# A minibinder against a PEPxxWA-CTERM domain protein

A phenylalanine, set in a loop rich in aromatic residues, is the landmark of this site on a PEPxxWA-CTERM sorting domain-containing protein from Polymorphobacter. The binder was a helical chain of 63 residues. All structures and effects on binding described here were computed, and none was measured.

Target sequence: MRFWITGSIGIMAIGVAATANAKVVTTIVNASTYNTPYTIDTGGGNSLTLSTIDKSAYSFSPEAVSTGGGLEVTSLGFPFYSSPQPSVFFANRGGDIGPTTFIGFSSFATPTTIQYSGSESILGFRFDSGSGTQYGYADFTGSNLHGYRVETTQGASVAIGSVPEPAAWALMISGFGFVGAGMRSRRAVAAAA

Starting binder: MSEEENEENRKIVMEIIEKRLKKLLPDPEMVEKYMAAAKNMNLDSLIFFADILKEEVEAKERQ

Folding the sequences together gives this model.
């Protein structure tokens, strides 16, 4: 019952149970995908590519998404669609990306135009590198990819617009409050970053 | 738009979405699943979803 151990405060839980804290890895990009697709590599053959489709047949250059491996993005497929293709949807800034966020999960082997509103877009994704499902999101506005975040703990949700302290305080708490697995973690800043 | 105004607009659009889903899906459990997904969508996506559902309802009513 590894999912229910964190609540057990009994005698043994003082030091050990708290080491299960989630860690979000943030990657800052600040790059345009206009004519230069950007591929987010989440490991294990999983990827998400953002691109700008530069088509002279359009009055604007729409943004597109494609996925590699088994990575899937926040989307809905509808059994009542006249077209069977799923649509990509963006997440609300006060929410999270996690096991309950998706009801239709979609991969896109070729670049697929996404609905662009000019506003900041939070595109949730999930993938499995062989150890269980992980969740993340890309944060972009039009063709400008600001960055992306990935929760390293399988099955754990990632909050949108908040940054779980990955860094010093989480490691310092582990080092002070818990005789951590194998290490004293007094080198708290060295492990997380 | 203020955070309170955005949430009010999201609620209004979600009510529209639910009405349209009930016309399209015979299974109430499926309506609940799509509404749970909608709860996580930003306002722009909710409006897009509502527009998709509008077109599907109109297509169904033409048949």
């Amino acid at each position: 019952m590894r999912f229910w151990i964190t609540g057990s405060i009994g005698i043994m839980a003082i030091g050990v149970a708290a080491t299960a804290n989630a860690k979000v890895v943030t990657t800052i990009v600040n790059a345009s995908t206009y004519n230069t697709p950007y591929t987010i590599d989440t490991g294990g053959g999983n990827s998400l590519t953002l691109s700008t489709i530069d088509k002279s047949a359009y009055s604007f250059s729409p943004e597109a998404v494609s996925t590699g491996g088994g990575l899937e993005v926040t989307s809905l497929g509808f059994p009542f669609y006249s077209s069977p293709q799923p649509s990509v949807f963006f997440a609300n800034r006060g929410g999270d990306i996690g096991p309950t966020t998706f009801i239709g999960f979609s991969s896109f082997a070729t670049p697929t135009t996404i609905q662009y509103s000019g506003s900041e877009s939070i595109l949730g994704f999930r993938f499995d590198s062989g150890s269980g499902t992980q969740y993340g999101y890309a944060d972009f506005t039009g063709s400008n990819l600001h960055g992306y975040r990935v929760e390293t703990t399988q099955g754990a949700s990632v909050a949108i617009g908040s940054v779980p302290e990955p860094a010093a305080w989480a490691l310092m708490i582990s080092g002070f409050g818990f005789v951590g697995a194998g290490m004293r973690s007094r080198r708290a800043v060295a492990a997380a970053a | 738009m203020s955070e309170e105004e955005n949430e009010e607009n999201r609620k209004i659009v979600m009510e529209i979405i639910e009405k349209r889903l009930k016309k399209l899906l015979p299974d109430p459990e499926m309506v609940e699943k799509y509404m749970a997904a909608a709860k996580n969508m930003n306002l722009d996506s909710l409006i897009f979803f509502a527009d998709i559902l509008k077109e599907e309802v109109e297509a169904k009513e033409r048949q």

The landmark, target F80, initially lay against binder L24, L25, L53 and E56. Binder helix 2 reached target T101 and I103, while the following loop and helix 3 met target F89 and F90. Each round made substitutions in the parent sequence, meaning the best binder so far.

## The aromatic loop and the contacts around it

In round 1, introducing L24→I/F49→L/E56→R was predicted to leave binding essentially intact. Binder I24 and R56 still touched target F80, although R56 no longer reached Y81. In helix 3, the smaller L49 kept target F78 and F89 but lost L76. These small losses seemed tolerable, but the parent sequence was retained.

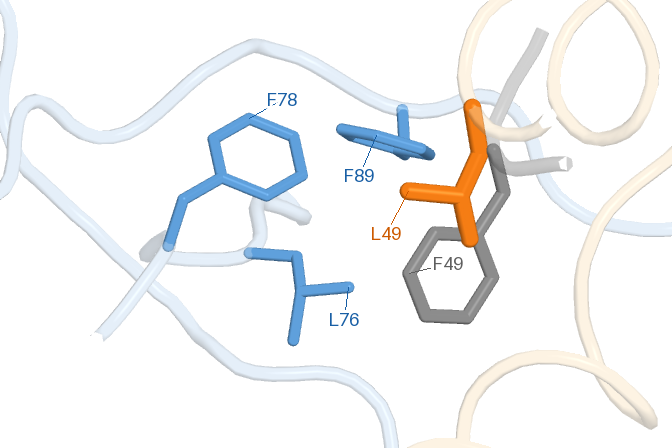
F49→L is shown beside target L76, F78 and F89, with the old side chain gray, the new one orange and target residues blue. Throughout, dashed lines are the polar contacts of just the one model drawn; the text goes by what most predictions agree on, which may be fewer bonds.

Compared with the parent sequence, the round 2 binder, carrying A37→F/M41→V/E56→L, showed a large loss of predicted affinity. Binder A37 had rested on target I103, M41 on F89, and E56 on F80 and Y81. The variant could not be placed reliably. Crowding by the new ring or the shorter reach of valine might have been responsible, but the effects were inseparable.

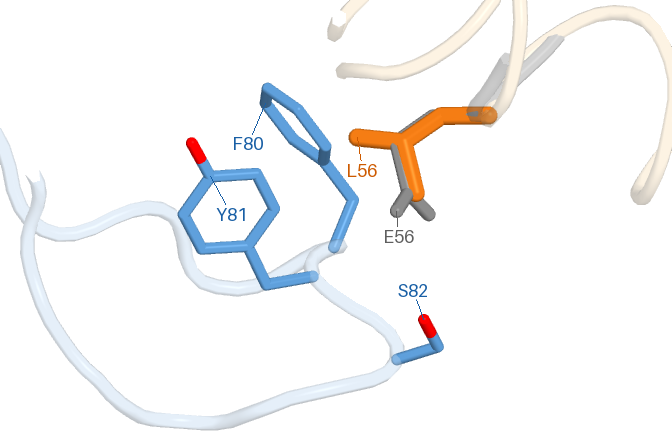
E56→L is shown near target F80, Y81 and S82, with the variant laid onto the earlier pose.

Carrying R10→L/L25→W/E56→F, the round 3 binder was expected to bind far worse than the parent sequence. Binder R10, in helix 1, had lain against target N92, and both L25 and E56 against F80. Larger rings near the aromatic loop might have offered more packing, yet no dependable arrangement emerged to show what they did.

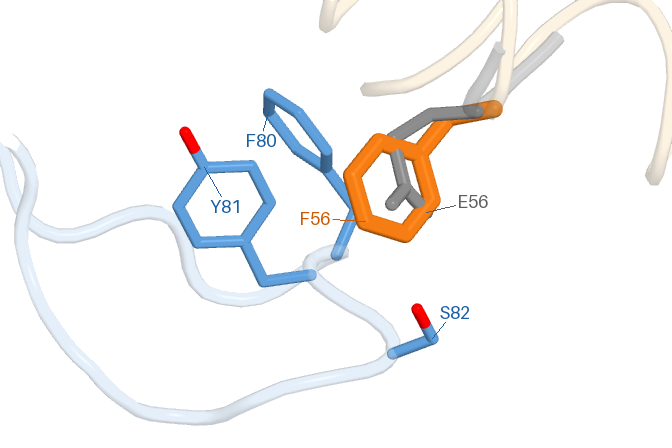
E56→F is superimposed on the earlier pose beside target F80, Y81 and S82.

In the R10→K variant of round 4, predicted recognition of the target was far poorer than in the parent sequence. Lysine kept the positive charge, but the binder's position became uncertain. The broad, flat guanidinium group of arginine may have suited target N92 better, which would also fit the preceding result with leucine, although so modest a contact hardly explained so large a loss.

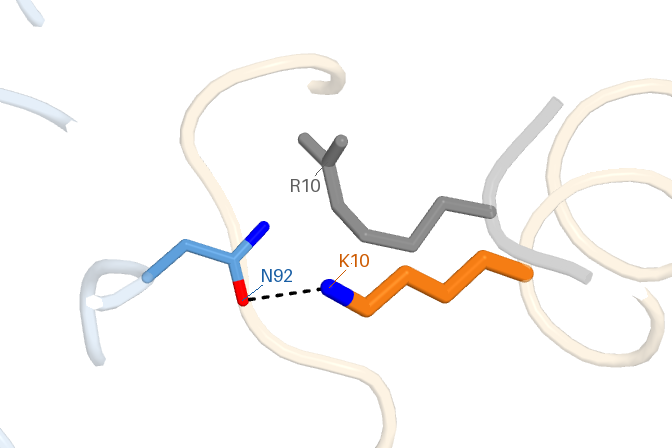
R10→K is shown next to target N92.

Introducing K33→M/N42→F/F49→L in round 5 lowered predicted binding sharply. Binder K33 had only grazed target I103, whereas N42 had lain against F90, hydrogen-bonded backbone to backbone. Again the model settled on no trustworthy complex. Because F49→L had been tolerated in round 1, suspicion fell more on the other substitutions. The starting binder remained the parent sequence.

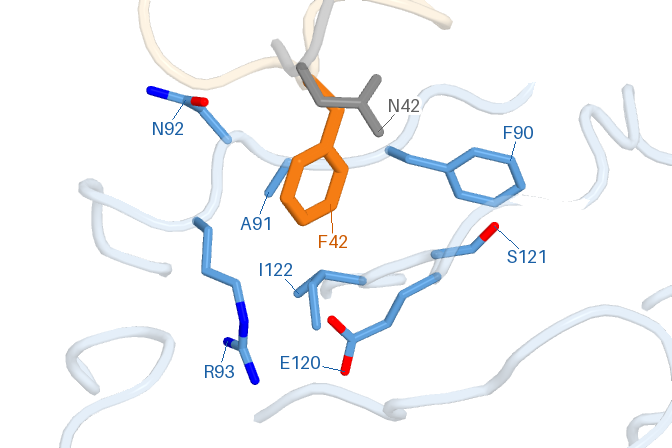
N42→F is laid onto the earlier pose among target residues including F90, A91, N92 and R93.

## Helix 2 and the surface around the target threonines

Relative to the parent sequence, the binder carrying P26→D/K33→R/N40→H in round 6 showed a large gain in predicted affinity. Binder position 26, in a loop, had no lasting target contact before or after. R33 formed a hydrogen bond to the backbone of target I103. H40 preserved the asparagine's backbone bond to target N92 and its packing on T101, while adding hydrogen bonds to T100, T101 and the D96 backbone. An imidazole can both donate and accept hydrogen bonds, which plausibly suited this polar patch. Credit could not be divided, and all three substitutions were carried forward.

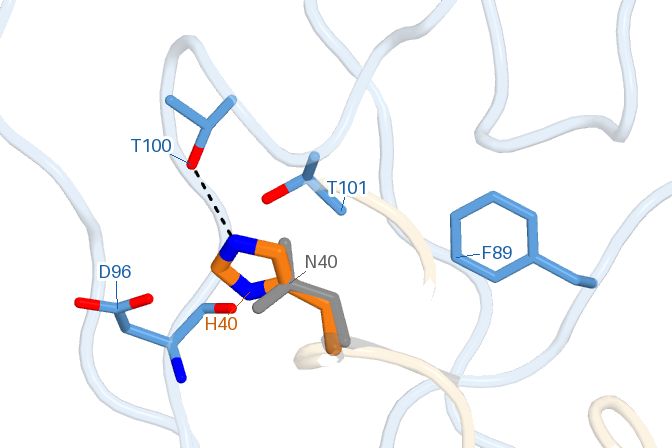
N40→H is shown with target F89, D96, T100 and T101, the old binder laid onto the new pose.

With H40→N/F48→K/E55→K, the round 7 binder was predicted to bind worse than the new parent sequence. Restoring asparagine removed the bonds to target D96, T100 and T101. In binder helix 3, K48 traded packing on target L76, S87 and Q115 for a hydrogen bond to S87 and contact with Y116, and K55 lost a faint contact with S82. The missing histidine bonds offered a likely, though unisolated, explanation.

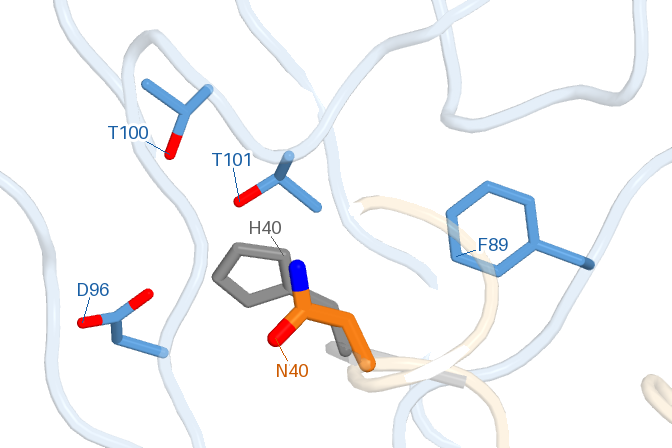
H40→N is shown facing target F89, D96, T100 and T101.

In round 8, modelled recognition by the R33→L variant was far poorer than by the parent sequence. Leucine has no side-chain donor to offer the target I103 backbone, and it made no persistent contact instead. Binder H40 also lost its bond to target T101. This single substitution suggested that a long hydrogen-bond donor at position 33 helped to seat helix 2.

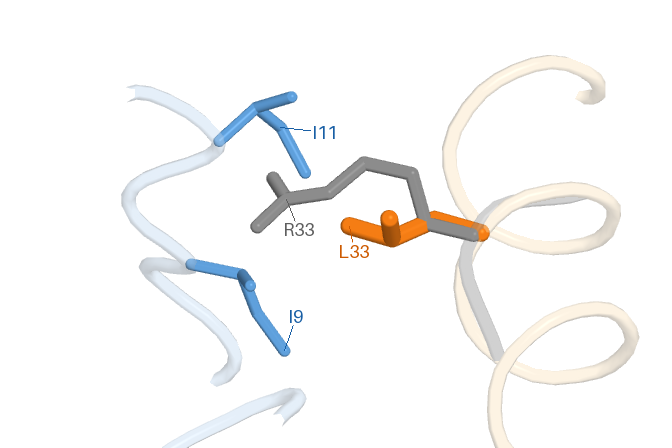
R33→L is drawn with target I9 and I11, the old binder laid onto the new pose.

Introducing A36→F/A37→S/F48→Y in round 9 reduced expected binding. Binder F36 leaned on target T100, which alanine had scarcely reached, and S37 touched L76 in place of I103. Y48 met target F89 and Q115 but left L76 and S87. Meanwhile, binder H40 lost its bonds to target T100, T101 and the D96 backbone, a cost that the new packing apparently did not repay.

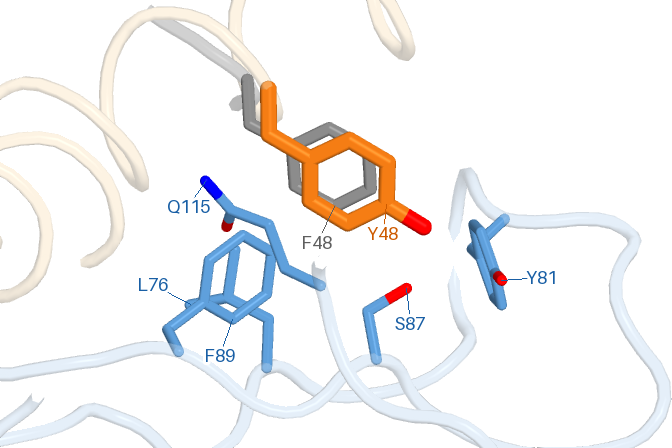
F48→Y is shown among target L76, Y81, S87, F89 and Q115.

## Helix 3 and the loop leading into it

Against the parent sequence, the round 10 binder with N42→A/F48→Y/I52→L showed a large drop in computed affinity. Binder A42 kept the backbone bond to target F90 but no longer touched A91 or N92, and L52 gained contact with Y81. Y48 shifted toward target F89 as before, and the same H40 bonds disappeared. The shared tyrosine may have disturbed the fit in both rounds, but it was never tested alone.

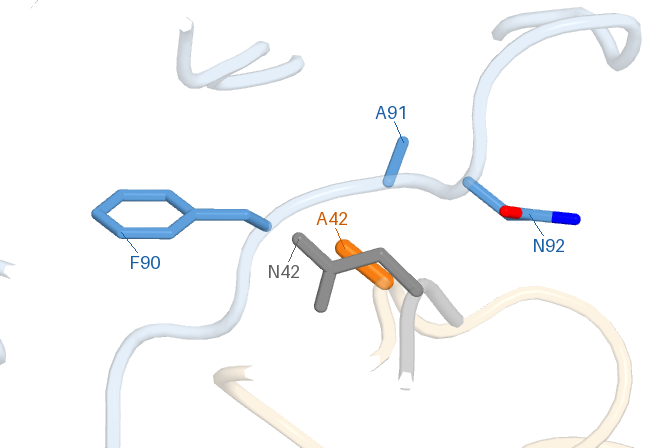
N42→A is shown beside target F90, A91 and N92.

Carrying E56→D, the round 11 binder was predicted to bind much like the parent sequence, which was kept. Binder E56, in helix 3, now lay along target F80, Y81 and S82 and hydrogen-bonded to S82. Aspartate retained the aromatic contacts and those bonds, and added one to the Y81 backbone. Either carboxylate seemed able to serve this loop.

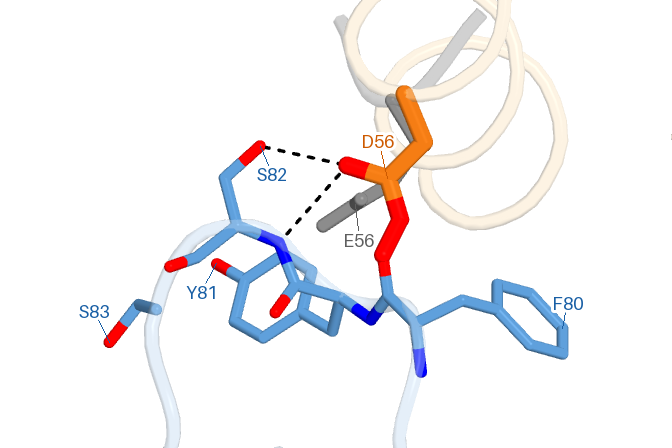
E56→D is shown against target F80, Y81, S82 and S83.

In the F48→N variant of round 12, predicted recognition was improved over the parent sequence. The binder's phenylalanine had contacted target L76, S87 and Q115, whereas asparagine merely brushed S87, and binder N42 lost its contact with target N92. The contacts therefore did not explain the gain. Removing bulk from a partly polar surface may have helped, consistent with the poorer variants containing tyrosine or lysine here. N48 entered the parent sequence.

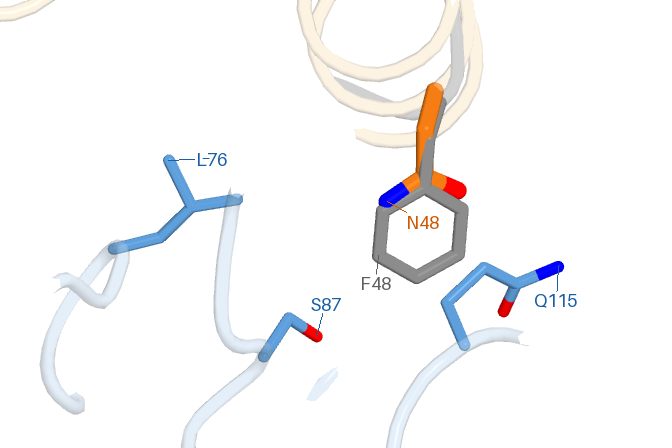
F48→N is shown near target L76, S87 and Q115.

Introducing L25→F/R33→K/E56→D in round 13 left predicted binding about the same, and the substitutions were not adopted. Binder F25 reached target F80, with which the parent's leucine no longer had steady contact, and D56 kept the bonds to Y81 and S82. K33 maintained the bond to the target I103 backbone, supporting the inference that a donor mattered more here than arginine specifically.

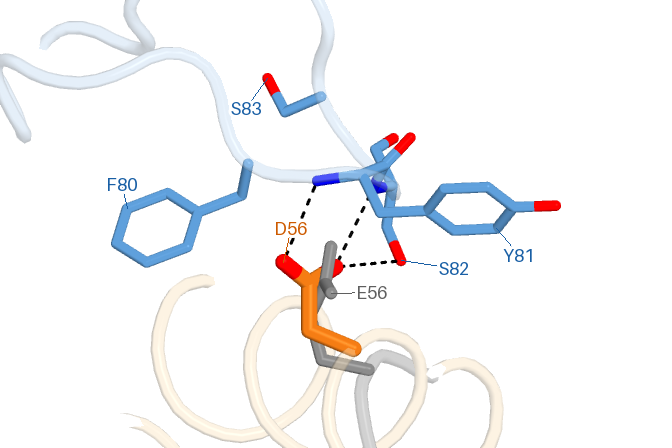
E56→D is drawn alongside target F80, Y81, S82 and S83.

Compared with the parent sequence, the binder carrying L43→F in round 14 showed a loss of predicted affinity. At the start of binder helix 3, leucine had made no regular target contact, whereas phenylalanine reached target S185. However, binder N6 lost a hydrogen bond to target N92, and R10 lost its packing there. The larger side chain may have displaced helix 1.

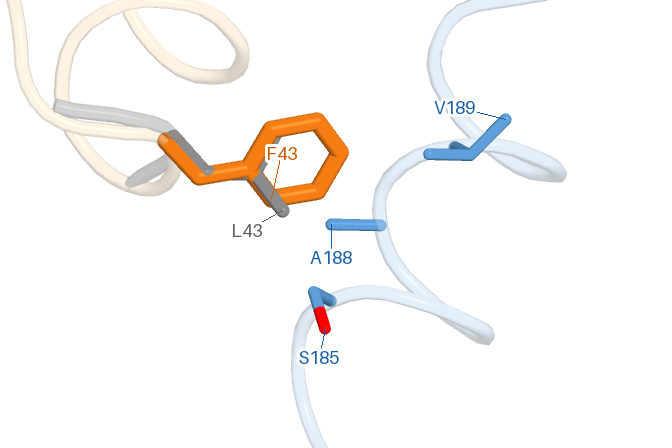
L43→F is shown near target S185, A188 and V189.

With L43→F/F49→I/E56→D, the round 15 binder was expected to bind far worse than the parent sequence. This time binder F43 found no steady partner, I49 added target F78 to its L76 contact, and D56 kept only its packing on Y81. Binder N6 and R10 again lost target N92, and H40 lost a bond to D96. A new salt bridge between binder D44 and target R184 evidently did not compensate.

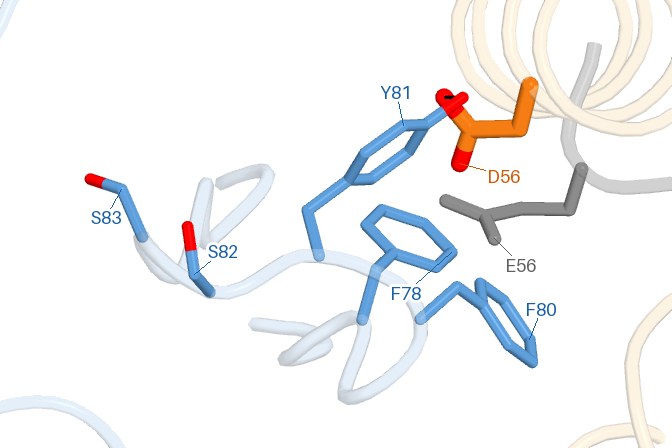
E56→D is shown with target F78, F80, Y81, S82 and S83.

In round 16, computed recognition by the E56→D variant was about equal to that of the parent sequence, which stayed unchanged. The shorter side chain gave up target S82 but still lay against F80 and Y81 and bonded to the Y81 backbone. Its tolerance alone suggested that the loss in round 15 had depended on the accompanying substitutions.

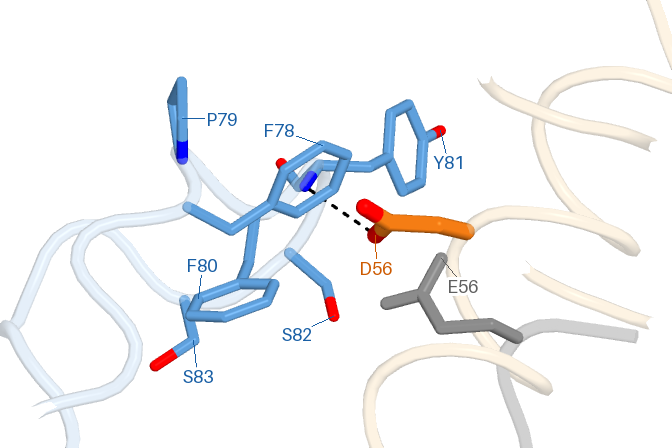
E56→D is shown along the target stretch from F78 to S83.

## The assembled interface

The best design overall came from round 12 and carried P26→D/K33→R/N40→H/F48→N. Its complex was modelled with confidence, and it was predicted to bind far better than the starting binder.

Final binder: MSEEENEENRKIVMEIIEKRLKKLLDDPEMVERYMAAAKHMNLDSLINFADILKEEVEAKERQ

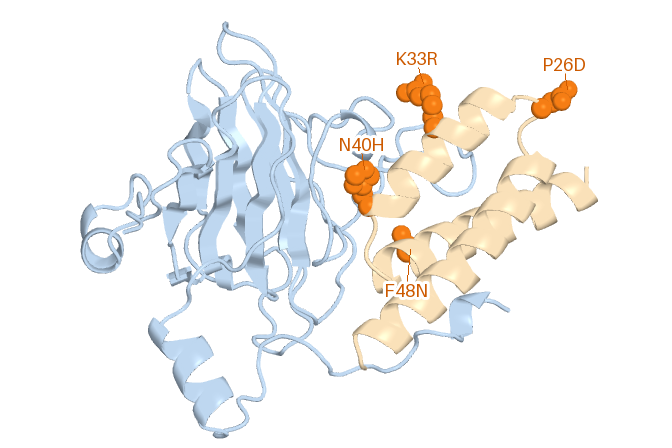
The whole final complex is shown with the target pale blue, the binder pale orange and the side chains that differ from the start as orange spheres.

The predictions favored a polar anchor on binder helix 2: histidine at position 40, bonded to target D96, T100 and T101, and arginine or lysine at 33, reaching the I103 backbone. Binder R10, with N6 and E7 nearby, met target N92, and N42 paired with the F90 backbone. Hydrophobic packing came from binder Y34, A37, M41, F49 and L53 against target L76, F80, F89 and I103. Position 48 did best with a small polar side chain, and position 56 accepted either acid beside target F80 and Y81.

The predictions disfavored lysine at binder position 10, leucine at 33 and phenylalanine at 43, each tested alone, and less certainly tyrosine at 48. Added hydrophobic bulk was best avoided wherever it came at the expense of the H40 hydrogen bonds or the contacts with target N92.